# Minibinder design against a Verrucomicrobiae BlaI/MecI/CopY regulator

A tryptophan on an early helix marks one end of the binding site on this target, a BlaI/MecI/CopY family transcriptional regulator from Verrucomicrobiae. From there the site runs across several helices rich in leucine and methionine. None of these binders has been made or assayed, so all structures and binding effects are computed predictions.

Target sequence: MAGKPASSLTDNEWFLMNIVWELKRCAARDACKLAEERHGWAASTTKTYLSRLVEKGRLKATRIGNSFLYEPKSSLGASLREAADQLLEKMPGAFGGPLLAYMIGKTPLGADDVAALRKVLEEAEDDPDDGGGRP

Starting binder, 68 residues in three helices: DKKIRKKLKRLIKIIIKLLKAMYEIEGNRDLFRLIQLLKQLEKDDDEDYEDMYKFLKKFLKRFIKKLQ

Folding the sequences together gives this model.
Amino acid sequence: MAGKPASSLTDNEWFLMNIVWELKRCAARDACKLAEERHGWAASTTKTYLSRLVEKGRLKATRIGNSFLYEPKSSLGASLREAADQLLEKMPGAFGGPLLAYMIGKTPLGADDVAALRKVLEEAEDDPDDGGGRP
Amino acid sequence: DKKIRKKLKRLIKIIIKLLKAMYEIEGNRDLFRLIQLLKQLEKDDDEDYEDMYKFLKKFLKRFIKKLQ
């Protein structure tokens, strides 16, 4: 029976991607050090995840001497945009006003946060200027 | 510059707060992943702050619209 397509990263694979994005480019030992500090992973576990991320096309491994240098094939920004779009796509089209009111009441937003949120929602779209503010 | 970076970080914090509130109502893997990516973005020095700020503004508007 045909398996489901290999689609998303597991949570642990996401944790390792975050380490590589933070380091930008790293040898395995660098990723292993942070992964051990943050997640308690053995070096062999981290190296397995690095291999899987290369196989999944999320990391590029480049040979430097007798070692490999790992770097993300996709940027943090690109991955964030993808995740945001997927969340919005899966959300129902209409929750209704009660959910927004409930979330605002539950969210620890101070007066400054509310003012900033309103300002953002009232600002011009994505184009700051197309009428001739160029010069 | 410093002003766009401050605006971005404030926007990130607001979005994280809203997503965490939604996560407590109905947590799912997509919310968890987006929250973790946003936390990583707060630490990042390499992204184009202006382009990301514009994107997150659009995301926030769309997210709020979905809740209405």

Each design mutates the template, the best binder so far, and is compared with it.

## 1. A21T

Binder A21, on helix 1, only grazes target M103 and T107. With A21T installed, the binder is predicted to be superior. Threonine packs against target M103 and K106 and hydrogen bonds to T107, so its methyl and hydroxyl probably suit this partly polar spot. A21T enters the template.

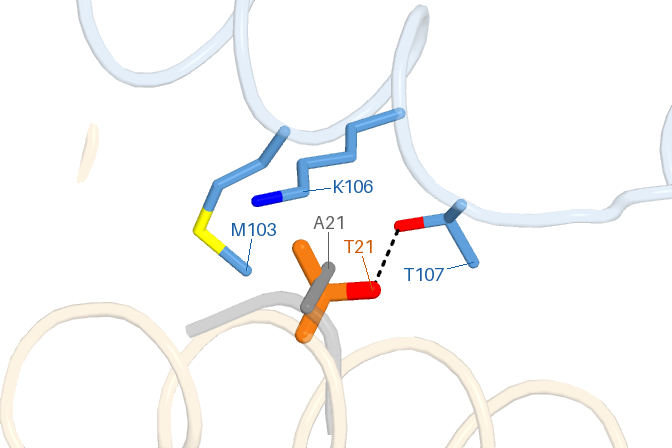
A21T beside target M103, K106 and T107, with the old side chain gray, the new one orange and target residues blue. Each close-up shows one of several predicted models, with close polar atoms joined by dashes; the description keeps to bonds found in a majority of the models.

## 2. L31I and E47V

Binder L31, on helix 2, rests on target L87, while loop residue E47 hydrogen bonds to the target's G77 backbone. If both mutations are applied, predicted binding stays flat. Isoleucine keeps the L87 contact, but valine finds no lasting partner. Binder D51 gains a salt bridge to target R81, perhaps offsetting those lost to target D11 and K24. The template is unchanged.

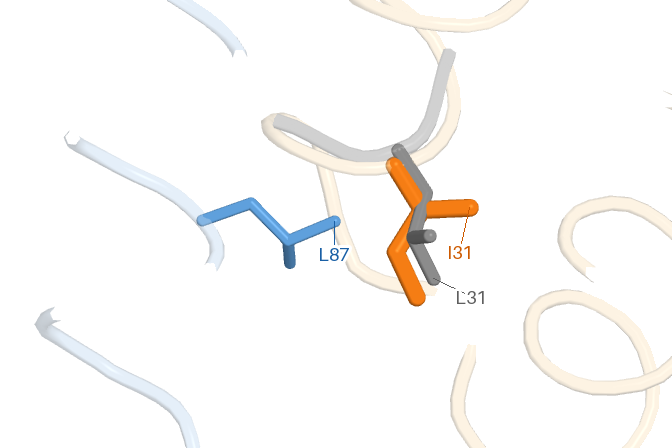
L31I beside target L87.

## 3. E24Q and L60V

Binder E24, on helix 1, brushes target K106, and L60, on helix 3, packs against target L117. The pair seems inconsequential for modelled binding and is dropped. Glutamine makes no steady contact, and the shorter valine hardly reaches target L117 and V120. Binder I14 now packs on L117, which may compensate.

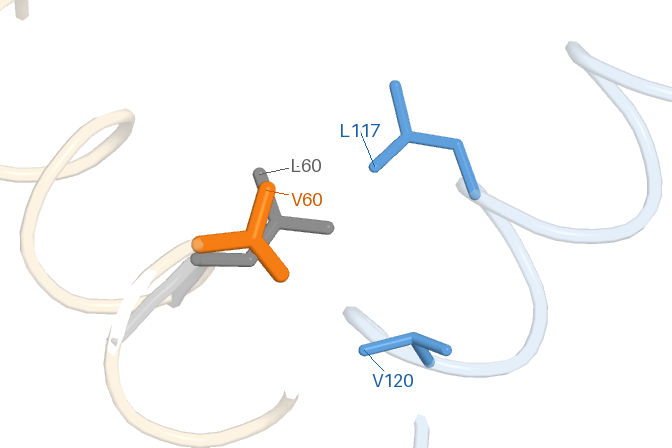
L60V beside target L117 and V120.

## 4. L34I and L38R

On helix 2, binder L34 lies against target A83 and A84, and L38 against target L80. The binder bearing both mutations underperforms the template in prediction and is discarded. Isoleucine packs on target L80, A83 and L87, while arginine has no stable contact. Replacing a leucine with a charge beside this hydrophobic surface is the likelier cost, though neither mutation is tried alone.

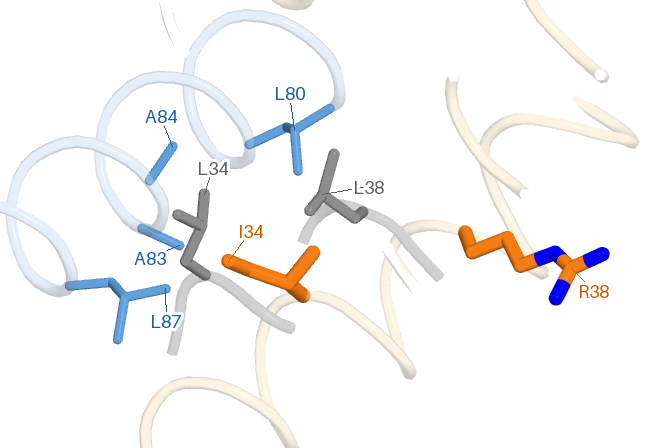
L34I and L38R near target L80, A83, A84 and L87.

## 5. R10Q

Binder R10, on helix 1, forms salt bridges with target D112 and D113 and packs on D113 and A116. With R10Q installed, the binder is expected to be equivalent. Glutamine retains A116 and hydrogen bonds to the D112 backbone, suggesting that a neutral polar group suffices. The template keeps arginine.

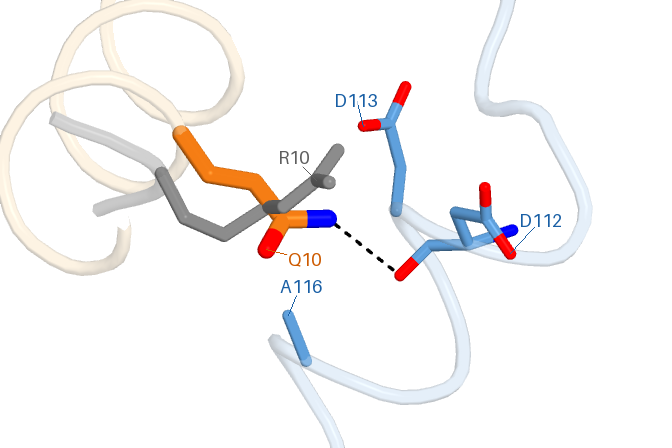
R10Q beside target D112, D113 and A116.

## 6. Q36F and D44S

Binder Q36, on helix 2, skims target N18, while loop residue D44 pairs with target K24 and packs on L76. If both mutations are applied, computed binding holds level. Phenylalanine packs against N18, but serine loses the salt bridge and most contact with L76. Gain and loss may cancel, and neither mutation is kept.

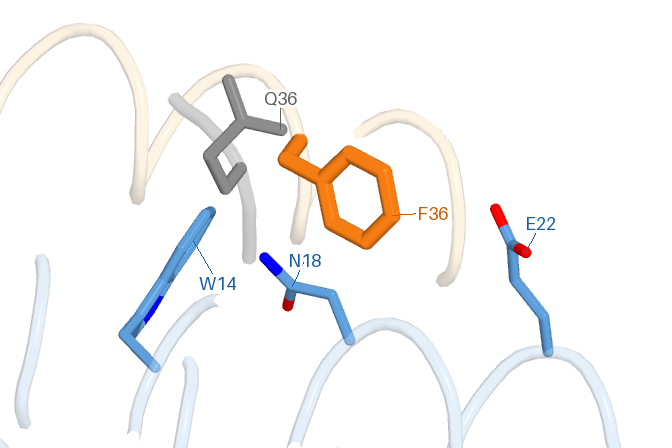
Q36F near target W14, N18 and E22.

## 7. K17M

Binder K17, on helix 1, hydrogen bonds to the target's P108 backbone, packs on L109 and pairs with D113. K17M appears to make little difference to predicted binding. Methionine lies against P108 and L109, so its nonpolar contact may stand in for the lost polar bonds. Lysine stays.

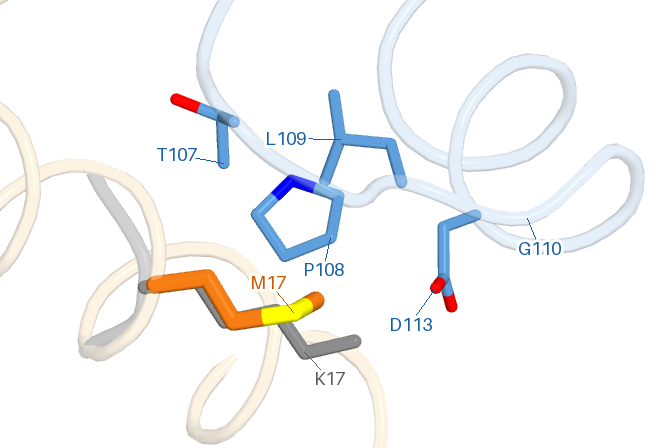
K17M near target T107, P108, L109, G110 and D113.

## 8. D30Y

Binder D30, on helix 2, packs and forms a salt bridge with target K90. The binder bearing D30Y performs like the template in the model. Tyrosine spreads across target Q86, L87 and K90, apparently trading the charge pair for broader packing. It is not retained.

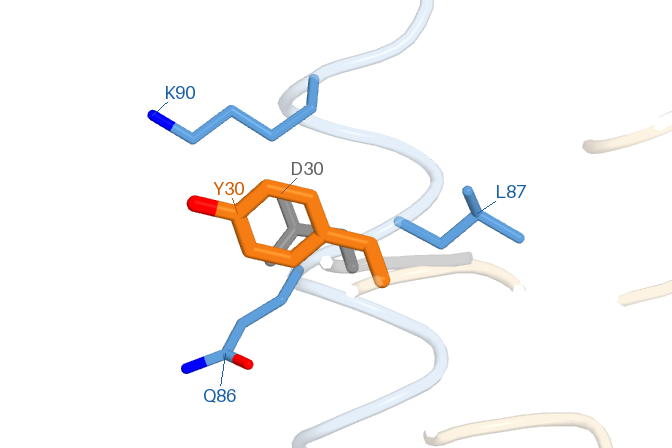
D30Y beside target Q86, L87 and K90.

## 9. L18M

Binder L18, on helix 1, sits against target T107. With L18M installed, the binder is predicted to be on a par with the template. Methionine only lightly touches target M103, I104 and T107, so snug packing here may matter little. Leucine remains.

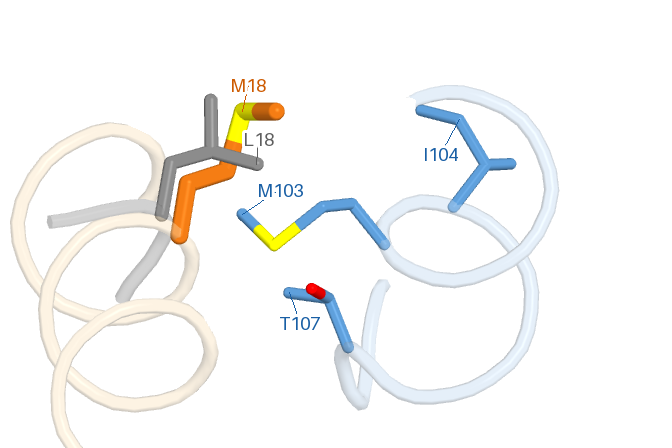
L18M near target M103, I104 and T107.

## 10. R29H and D51Q

Binder R29, on helix 2, makes a salt bridge with target D11, and D51, on helix 3, grazes target R81. If both mutations are applied, expected binding stays about the same. Histidine packs and hydrogen bonds with D11, plausibly substituting for arginine, while glutamine remains as marginal as aspartate. The template stands.

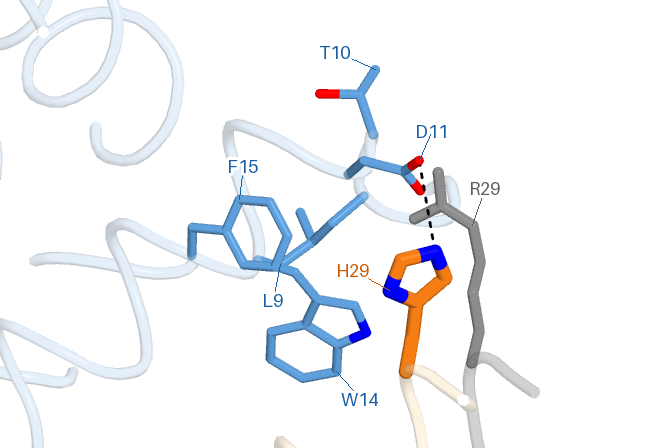
R29H near target L9, T10, D11, W14 and F15.

## 11. I25M

Binder I25, on helix 1, leans on target Y102. I25M seems neutral for computed binding and is set aside. Methionine meets the same tyrosine, which suggests that either hydrophobic shape serves.

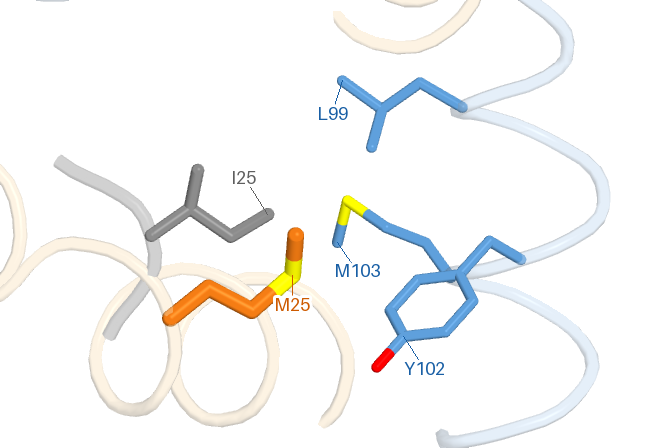
I25M near target L99, Y102 and M103.

## 12. I14K and D46A

Binder I14, on helix 1, packs on target D113, and loop residue D46 pairs with target K24. The binder bearing both mutations is predicted to fall behind the template and is dropped. Lysine lies against target V120, alanine has no steady partner, and the binder shifts position. Binder R10 loses its salt bridge to target D113, and K17 its bond to the P108 backbone. A charge near hydrophobic target residues may displace helix 1, but D46A could also contribute.

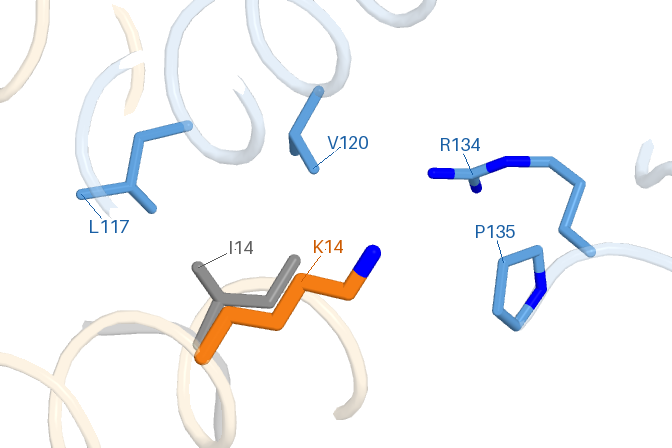
I14K near target L117, V120, R134 and P135, with the old binder laid onto the new pose.

## 13. K43R

Binder K43, on helix 2, has slight contact with target E22. With K43R installed, the modelled binder is no better or worse. Arginine forms a salt bridge with E22 but also approaches target R38, so attraction and repulsion may balance. The template keeps lysine.

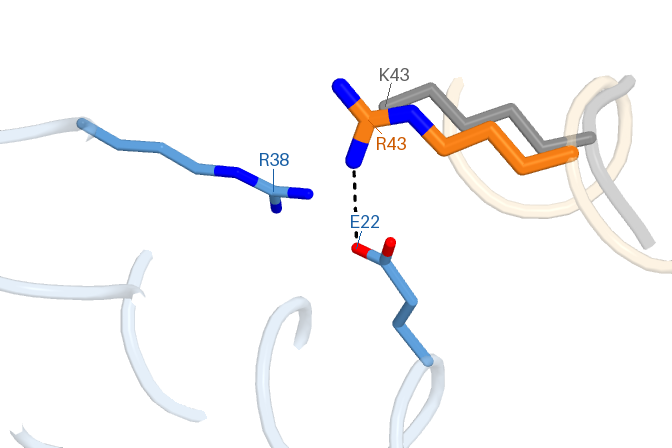
K43R beside target E22 and R38.

## 14. L37G

Binder L37, on helix 2, packs against target W21, S79 and L80. If L37G is applied, predicted binding goes up. Glycine only brushes target W14, N18, L76 and L80. Binder R33 regains a hydrogen bond to the target's L9 backbone, and D51 pairs with target R81, although some polar contacts elsewhere disappear. Glycine usually destabilizes helices, but here removing bulk may let helix 2 settle better against the target. L37G is carried forward.

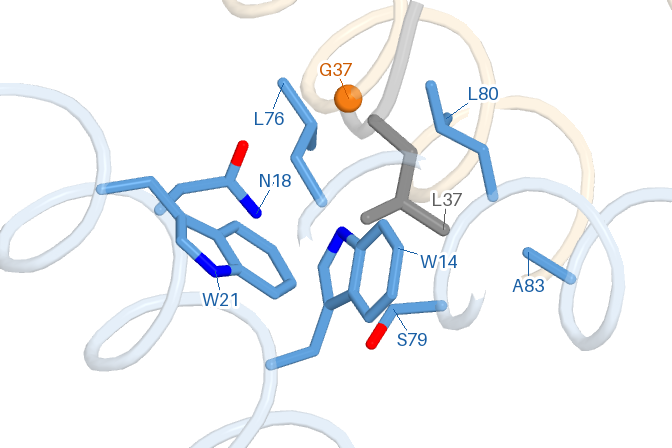
L37G among target W14, N18, W21, L76, S79, L80 and A83.

## 15. E26M and Q36I

Binder E26, on helix 1, grazes target F95, and Q36 skims target W14 and N18. The pair appears favorable to predicted binding, and both join the template. Methionine has no steady target contact, whereas isoleucine packs on W14 and N18, and binder L60 adds contact with target V120. Nonpolar packing against the tryptophan is a plausible cause, though no design separates the two mutations.

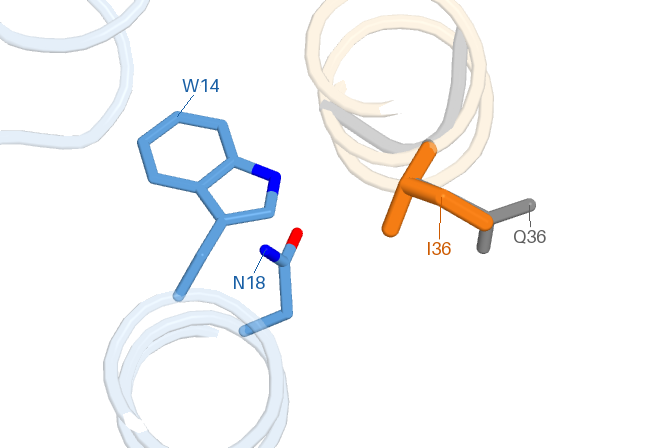
Q36I beside target W14 and N18.

## 16. G37L

Binder G37 lies in light contact with target W14, N18, L76 and L80. The binder bearing G37L does worse than the template in prediction, so glycine stays. Leucine packs on target W14, W21, L76 and L80, but binder R33 turns from target L9 and D11 toward A83 and Q86. As in design 14, leucine's bulk seems to disturb neighboring interactions despite its own packing.

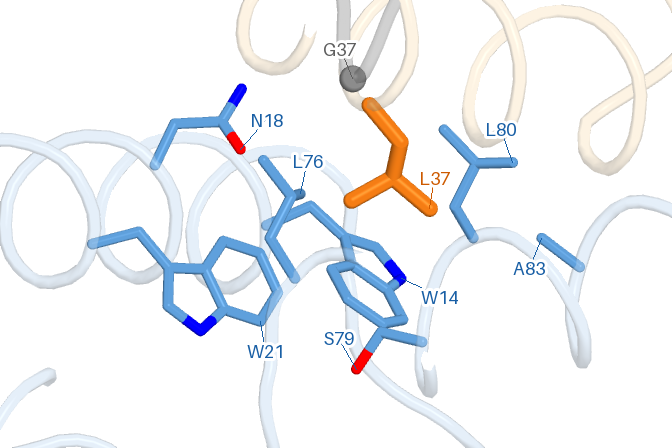
G37L among target W14, N18, W21, L76, S79, L80 and A83.

## What the target wants

The best binder is design 15, carrying A21T, E26M, Q36I and L37G. It is predicted to bind far better than the starting binder, with a confidently modelled interface.

Final sequence: DKKIRKKLKRLIKIIIKLLKTMYEIMGNRDLFRLIIGLKQLEKDDDEDYEDMYKFLKKFLKRFIKKLQ

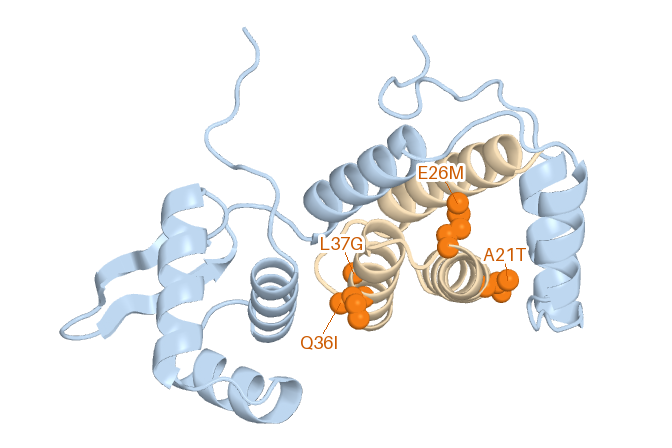
The final complex, with the target pale blue, the binder pale orange and side chains that differ from the start as orange spheres.

The predictions favor a broad hydrophobic interface. Binder L31, L34, L38 and L41 cover target L76, L80, A84 and L87. On helix 3, binder F55, F59, F63, I64 and L67 extend this cover to target L88, M91, L100 and M103, although these helix 3 positions are untested.

The favored refinements are a small hydrogen-bonding side chain at binder position 21, facing target T107, and glycine rather than leucine at 37. Isoleucine at 36, against target W14, is favored together with methionine at 26.

Binder positions 10, 17, 29 and 30 meet charged target residues, yet each tolerates a replacement that gives up its salt bridge while keeping other contact. The predictions argue against leucine's bulk at 37 and, less certainly because those mutations come in pairs, against positive charge at 14 or 38.